Reshaping a minibinder against a LytR/AlgR family response regulator

The target is a LytR/AlgR family response regulator transcription factor from an unclassified Flavobacterium, possibly just one domain of it: MDNKKKKYILISSFDKVDFIQVDQIICCVADGRYTSIFTLDGKEHVACQNLGKYEDDLNDEIFFRIHQSYIVNVSHICRIKKNEGFFCEMSNNMTLPISSRKQKGFREFIGLK

The starting minibinder has 63 residues: QVFTEEEIQAYIDELKAEVEKLRPKLSKKELDNAYGKYNKFHILVMRLARASAALIKLKKAKQ

Here is the predicted structure of the unmutated complex.
């Protein structure tokens, strides 16, 4: 069958469950026990589950947990700033830090020296 | 009050400038462990994401 099978995740909020295609996700952001998931259409989905749950669910080739608070979709990184720290600039104007202990793994993940 | 695309973009530009001003002031420990000045940084980043979302919605409404 098709090698480009679409994947989705379930985002449970207190009043609904959304089916979101993973390629539409820009990043996931920890907010206490909840997770904010930003999508290309400009929506913010507030999930009742913590970021660790989504790290497990999004364990594929395009997502990387760069920080205790952030998972990024590398397909939606516009730029990596290397001056004054190490930051991802995302397609929705978010500037997200890559923690020191994640930097080596992240460089290997995206093929950056 | 109705905001134009230009007014929202100006706000986005202001938020980007605040992020860039704060970014070099964050220590490795604050960034890595999400405390101190990181909290203000996180708030600015979230505001920027939400302002960007508003611009996307406005552009779609004007098609």
């Amino acid at each position: 069958m098709d090698n480009k099978k679409k994947k989705y995740i379930l985002i449970s909020s207190f009043d609904k469950v959304d089916f979101i295609q993973v390629d539409q996700i820009i990043c996931c952001v920890a907010d206490g026990r909840y997770t904010s998931i930003f999508t290309l259409d400009g929506k913010e989905h507030v999930a009742c589950q913590n970021l660790g749950k989504y790290e497990d669910d999004l364990n594929d080739e395009i997502f990387f947990r760069i920080h205790q608070s952030y998972i990024v979709n590398v397909s939606h990184i516009c730029r990596i700033k290397k001056n004054e720290g190490f930051f991802c600039e995302m397609s929705n104007n978010m500037t997200l830090p890559i923690s020191s202990r994640k930097q080596k793994g992240f460089r290997e993940f995206i093929g950056l020296k | 009050q109705v905001f134009t695309e230009e007014e929202i973009q100006a706000y986005i530009d202001e938020l980007k400038a605040e992020v860039e001003k704060l970014r070099p002031k964050l220590s490795k420990k604050e960034l890595d462990n999400a405390y101190g000045k990181y909290n203000k940084f996180h708030i600015l980043v979230m505001r920027l994401a939400r302002a960007s979302a508003a611009l996307i919605k406005l552009k779609k409404a004007k098609q």

The site on the target spans strand residues F38, Y70, F87 and M94 to P97, bordered by polar groups such as E44, K81, N93 and S100. The binder meets it with three helices, the third supplying most of the contacts. Every structure and every effect on binding here is a computational judgment, and none is measured. Each round mutates the parent sequence, meaning the best design so far, and is compared with it.

1. Binder R23, in helix 1, hydrogen bonds to the backbone of target N83 and E84 and rests on F87, close to the like charge of K81. Suppose R23→Y were present. Would the binder be poorer? Prediction: yes, poorer. Tyrosine lies against target E84, G85 and F87 but makes neither hydrogen bond. Those bonds probably outweigh any relief from charge repulsion.

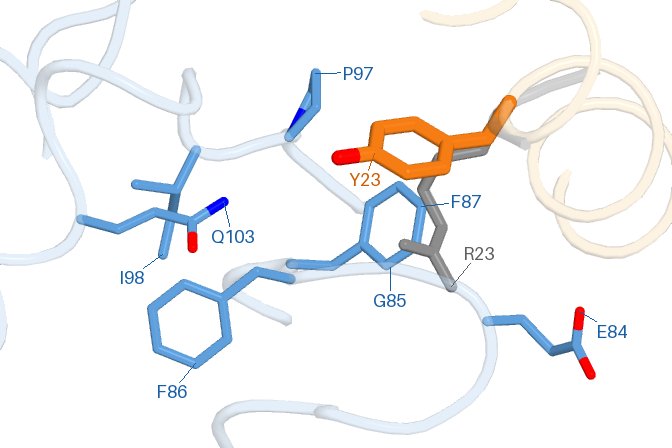
R23→Y near target E84, G85 and F87, with the old binder overlaid on the new pose, the old side chain gray, the new one orange and target residues blue. The close-ups each come from a single predicted structure, whose polar contacts are dashed; the discussion ignores those that don't recur across predictions.

2. In helix 3, binder H42 packs against and hydrogen bonds to target Y70, while binder L48 touches target N93. Would H42→V with L48→I help or hurt the interaction? Prediction: hurt, badly. No reliable bound structure emerges. Valine cannot supply the hydrogen bond, and both newcomers are β-branched, which helices tend to dislike, so either could be responsible.

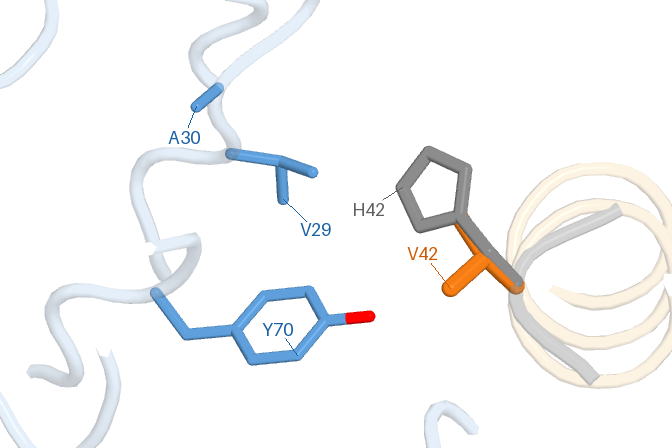
H42→V overlaid on the parent's pose, near target V29, A30 and Y70.

3. Binder F41 sits on target F87, T95 and P97, and binder S52 hydrogen bonds to target N93 and the N92 backbone. Is F41→W with S52→A likely to make the binder stickier? Prediction: no, much less sticky. Its placement becomes uncertain. Alanine lacks the bonding hydroxyl and tryptophan may crowd the patch, but the two effects cannot be separated.

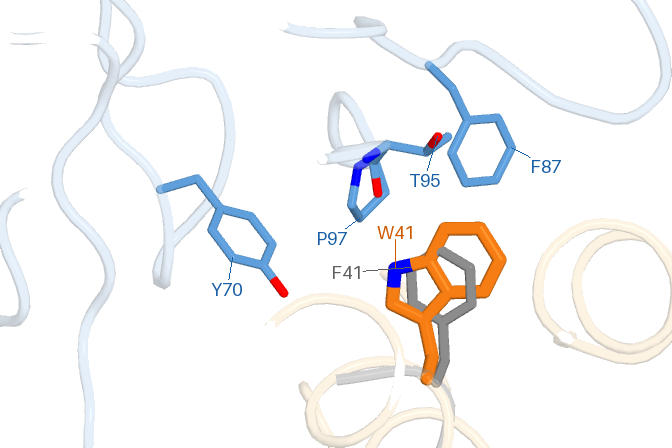
F41→W among target Y70, F87, T95 and P97.

4. Binder H42 bonds to target Y70, and binder M46 leans on target F38. What do H42→W and M46→L do to binding? Prediction: they impair it severely. The model settles on no trustworthy pose. As in round 2, histidine is gone, which suggests that its size and bonding suit Y70, though leucine may also fit poorly.

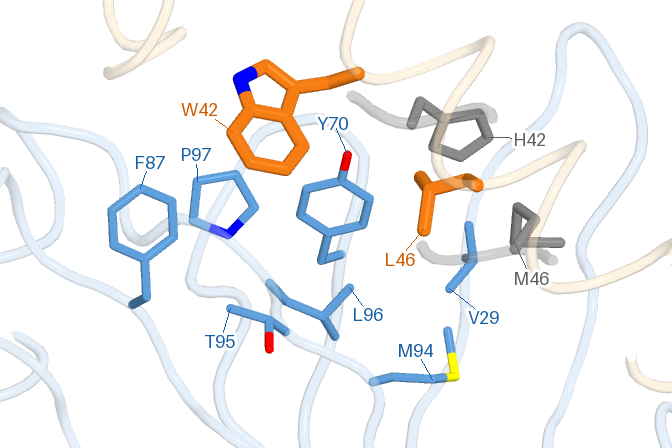
M46→L and H42→W near target V29, Y70, F87 and M94.

5. Binder E20, in helix 1, forms a salt bridge with target K81 while lying near the like-charged E89. Binder N33, in helix 2, grazes target Q68. Suppose E20→A and N33→E were present. Would the binder be poorer? Prediction: yes, poorer. A20 holds no lasting contact, E33 still only grazes Q68, and binder V19 and R23 each lose a contact. The missing salt bridge is a plausible cause.

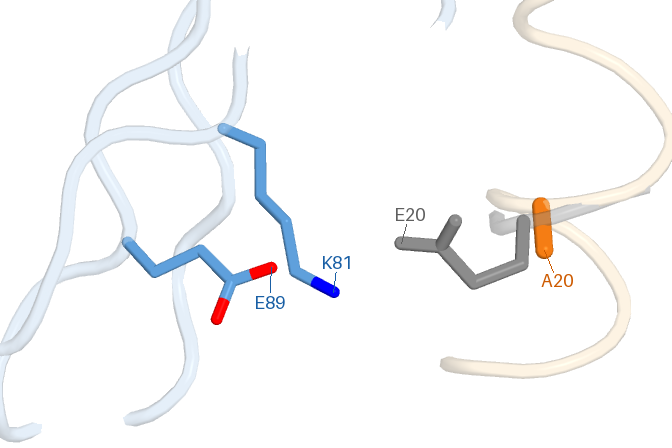
E20→A beside target K81 and E89.

6. Binder D32, in helix 2, touches target S99 and hydrogen bonds to S100 and its backbone. Binder Y35, in a loop, has no regular target partner. Would D32→H with Y35→F help or hurt? Prediction: hurt. H32 rests on target R101 instead, and F35 finds no partner either. A small carboxylate probably accepts the S100 hydrogen bonds better than a ring can.

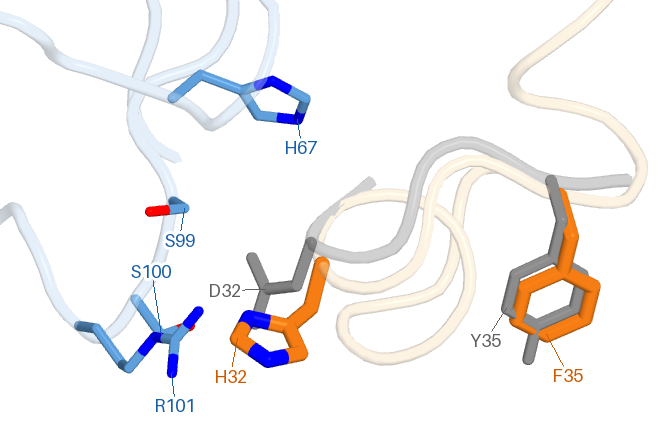
D32→H and Y35→F, with target H67, S99, S100 and R101.

7. Binder F41 covers target F87, T95 and P97, and binder R50 forms a salt bridge with target E44. Is F41→W with R50→K likely to make the binder stickier? Prediction: no, less sticky. Tryptophan keeps the same partners, while the shorter lysine loses the bridge. The milder drop hints that S52→A contributed to the large one in round 3.

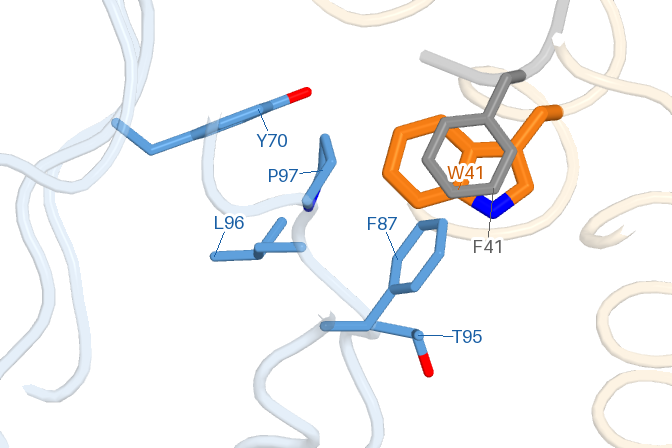
F41→W against target Y70, F87, T95, L96 and P97.

8. Binder I56, late in helix 3, only brushes target L40, D41 and G42. What does I56→V do to binding? Prediction: it enhances binding. Valine settles against target D41 and G42, although binder F41 loses its contact with target P97. Removing one carbon may let the helix sit more snugly against this turn. V56 joins the parent sequence.

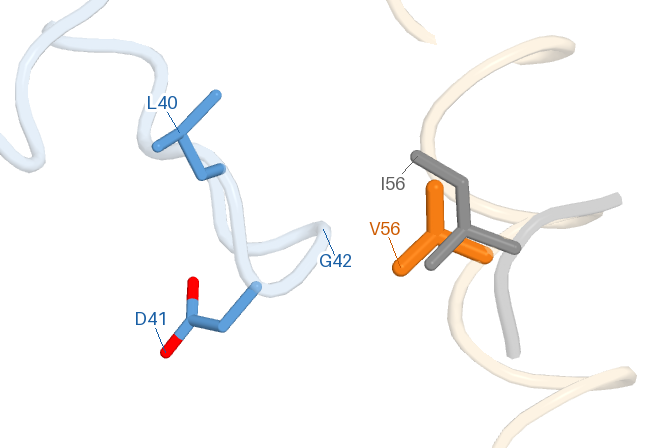
I56→V beside target L40, D41 and G42.

9. Binder A34, in a loop, skims target Q68. Binder Y38, in helix 3, packs against target H67 and Y70 and hydrogen bonds to Y70. Suppose A34→P and Y38→F were present. Would the binder be poorer? Prediction: yes, poorer. P34 has no stable contact. The phenylalanine keeps the packing without the hydrogen bond, and binder M46 gains target V29. Either a stiffer loop or the missing hydroxyl could be the cost.

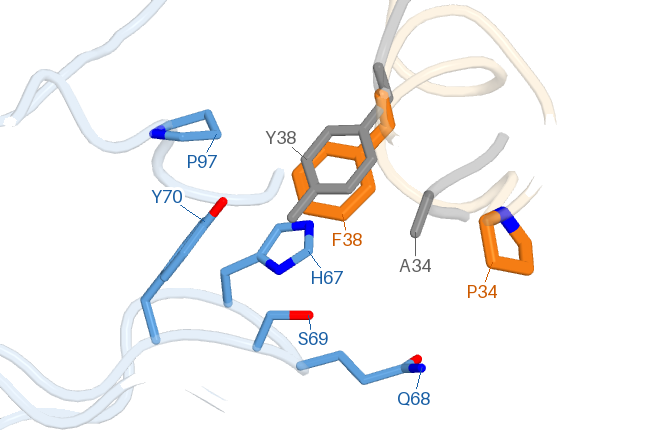
Y38→F and A34→P near target H67, Q68, S69 and Y70.

10. Binder K57, in helix 3, makes only glancing contact with target G42. Would K57→Y help or hurt? Prediction: hurt. Tyrosine finds no consistent partner. A rigid ring may be ill suited to this turn, though so small a contact change explains little.

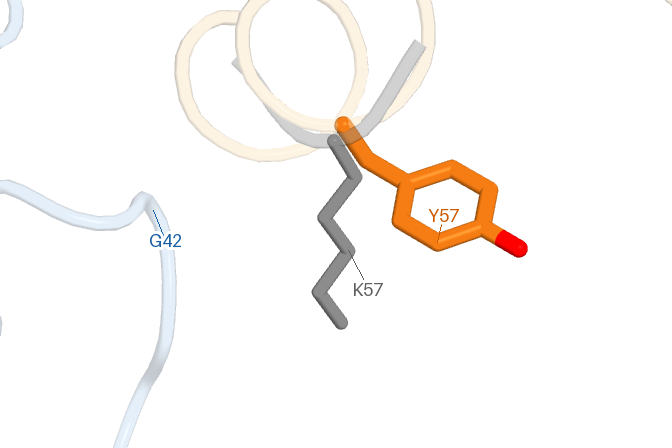
K57→Y near target G42.

11. Binder Y38 lies against target H67 and Y70, bonding to the latter, and binder L48 touches target N93. Is Y38→F with L48→V likely to make the binder stickier? Prediction: no, far less sticky. Both keep their packing and binder M46 reaches target V29, but the Y70 bond goes, and binder V19 and F41 lose target T95. Valine may support the helix arrangement less well than leucine.

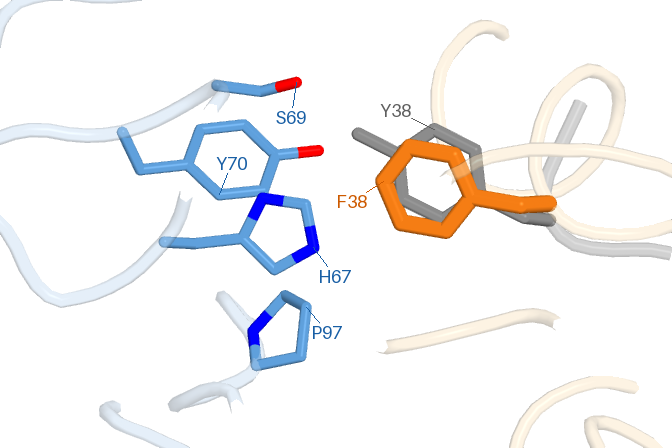
Y38→F beside target H67, S69, Y70 and P97.

12. Binder A34 skims target Q68, and binder L48 rests on target N93. What do A34→P and L48→V do to binding? Prediction: they impair it greatly. No dependable complex is modelled. Every β-branched replacement of L48 so far accompanies a large drop, which casts suspicion on that shape, although none is tested alone.

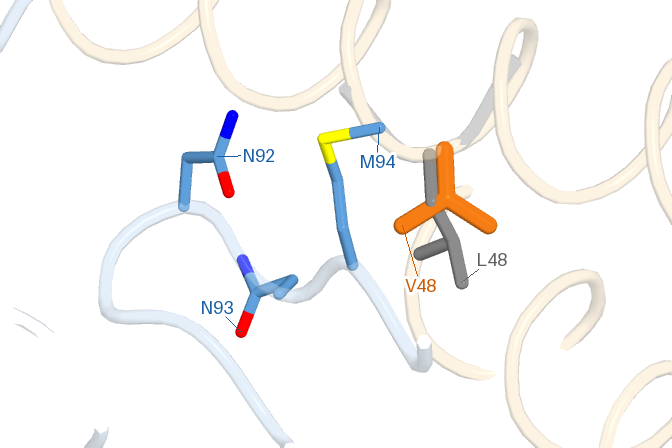
L48→V near target N92, N93 and M94.

13. Binder A34 has just its light contact with target Q68. Suppose A34→P alone were present. Would the binder be poorer? Prediction: yes, poorer. Proline packs against Q68, but binder Y38 loses target H67 and binder F41 loses target T95. A constrained loop may shift the start of helix 3. Proline could thus account for round 9, while the larger drop in round 12 implicates L48→V.

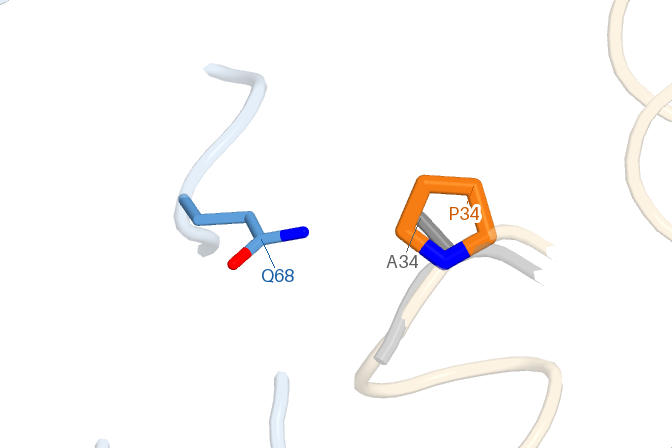
A34→P next to target Q68.

14. Binder P24, in helix 1, rests on target E84, and binder V45, in helix 3, rests on target M94. Would P24→S with V45→L help or hurt? Prediction: hurt, by a wide margin. S24 hardly reaches E84, and L45 only brushes target Y70, M94, T95 and L96. Binder F41 and M46 gain contacts while V19 and R23 lose some. Leucine may be too large for this central spot, though serine could share the blame.

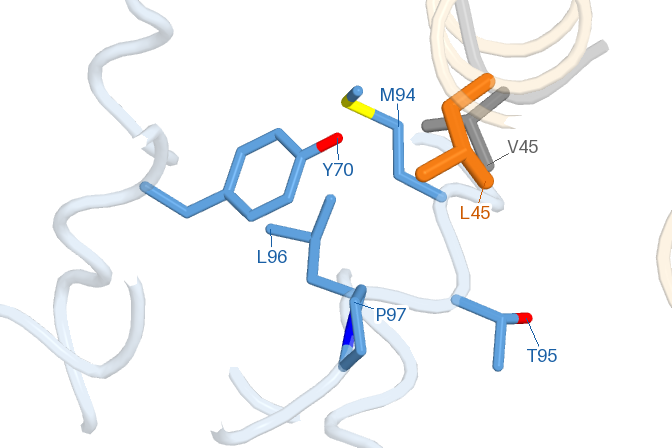
V45→L among target Y70, M94, T95, L96 and P97.

15. Binder Y38 packs on target H67 and Y70, with a hydrogen bond to Y70, and binder K57 grazes target G42. Is Y38→F with K57→Q likely to make the binder stickier? Prediction: yes, stickier. Glutamine hydrogen bonds to the target D41 backbone and lies against G42, while phenylalanine keeps the ring packing. Binder A34 and M46 gain target Q68 and V29, and binder F41 trades T95 for P97. The new bond may anchor the helix end, but neither mutation is isolated. Both enter the parent sequence.

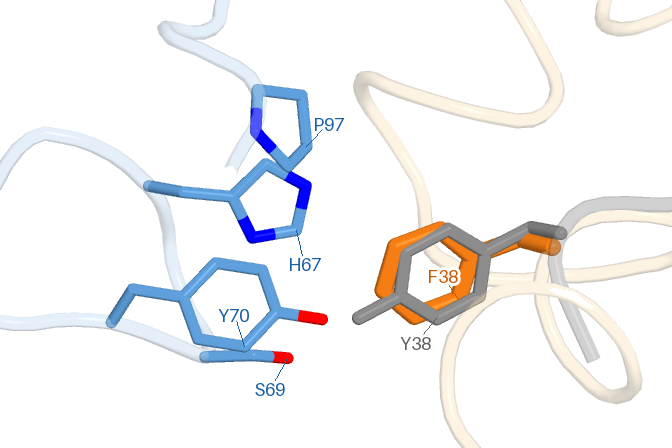
Y38→F against target H67, S69, Y70 and P97.

16. Binder I12, in helix 1, just reaches target N93, and binder Q57 bonds to the target D41 backbone and touches G42. What do I12→M and Q57→L do to binding? Prediction: they impair it sharply. Methionine packs against N93, but leucine merely brushes D41 and G42. Its inability to hydrogen bond is a likely reason, though M12 could also disturb the binder's own packing.

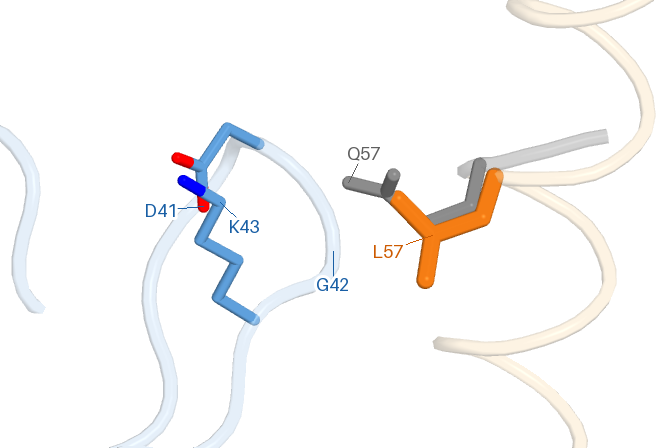
Q57→L beside target D41, G42 and K43.

17. Binder V2 and Y35 both sit in loops, without lasting target contacts. Suppose V2→P and Y35→D were present. Would the binder be poorer? Prediction: no, better. Neither new residue engages the target, and binder L31 and D32 lose their packing on target F87 and S99, so contacts do not explain the gain. The mutations may steady the binder's own fold. Both are carried forward.

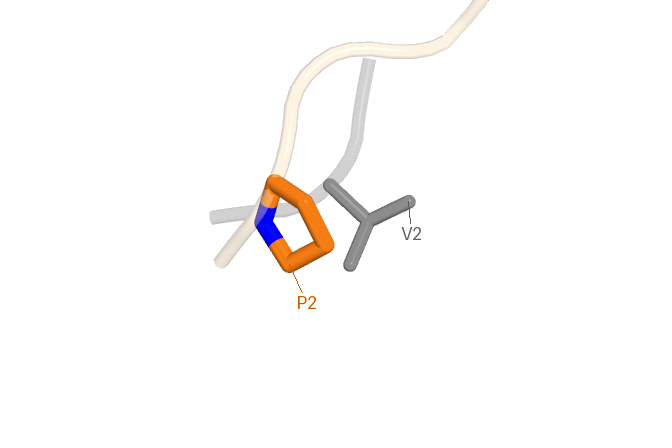
V2→P, with no target residue close enough to draw.

18. In helix 3, binder A49 nestles against target F38 and M94, and binder V56 against target D41 and G42. Would A49→G with V56→T help or hurt? Prediction: hurt, heavily. No convincing bound arrangement is found. Glycine removes a packing methyl and tends to loosen helices, while threonine makes a nonpolar contact polar. Either could matter.

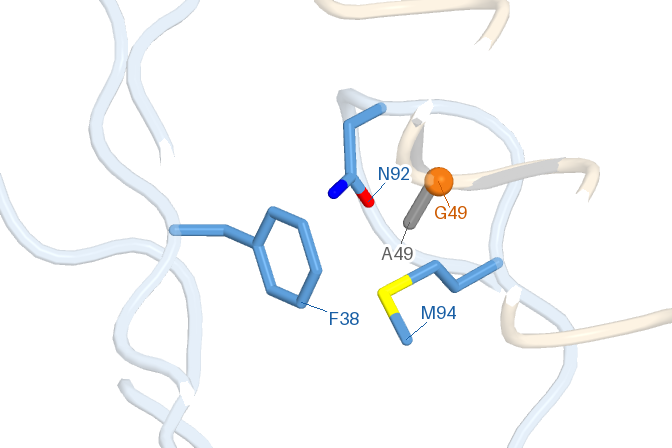
A49→G overlaid on the parent's pose, near target F38, N92 and M94.

19. Binder P24 rests on target E84, and binder N33 grazes target Q68. Is P24→K with N33→S likely to make the binder stickier? Prediction: no, less sticky. Lysine forms no lasting contact, even with the acidic E84 nearby, and S33 only brushes target H67. Binder L31 and D32 regain their packing, but binder F41 loses target F87 and binder M46 loses target D31. Proline's shape may matter more here than an opposite charge.

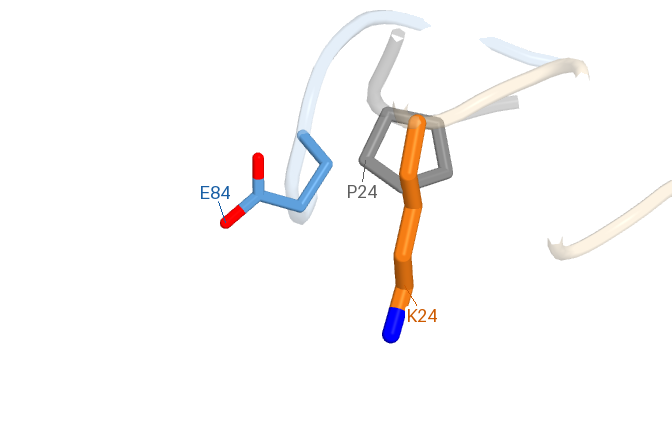
P24→K near target E84.

The best design comes from round 17 and carries V2→P, Y35→D, Y38→F, I56→V and K57→Q. It is predicted to bind far better than the start, with a confidently modelled interface: QPFTEEEIQAYIDELKAEVEKLRPKLSKKELDNADGKFNKFHILVMRLARASAALVQLKKAKQ

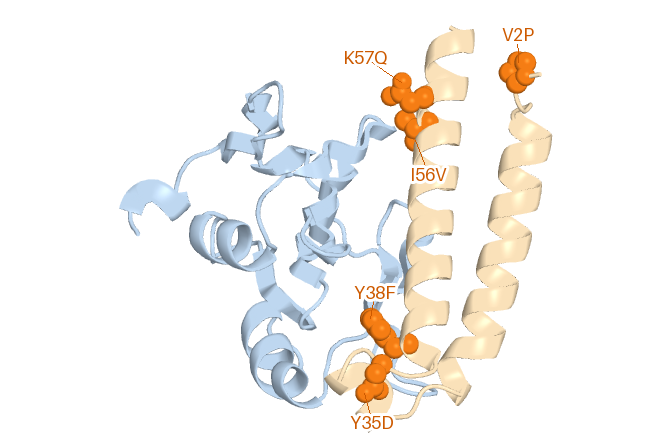
The final complex, with the target pale blue, the binder pale orange and the side chains that differ from the start as orange spheres.

What does this target want from a binder? The predictions favor a closely fitted helix 3. Binder F38 and F41 lay rings on target H67, Y70, F87 and P97. Small V45 and A49 meet target M94, flexible M46 reaches target V29 and F38, and L48 lies against target N93. At the helix end, compact V56 and hydrogen-bonding Q57 suit the target's D41 and G42 turn.

They also favor keeping the polar anchors: binder E20 to target K81, R23 to the N83 and E84 backbone, D32 to S100, H42 to Y70, R50 to D31 and E44, and S52 to N92 and N93. Much of this evidence comes from paired mutations, so individual contributions remain uncertain.

Among binder positions, the clearest things to avoid are tyrosine at 23 or 57, proline at 34 and valine at 48. More tentatively, the predictions disfavor replacing P24, adding bulk at 41, 42 or 45, glycine at 49 and leucine at 57.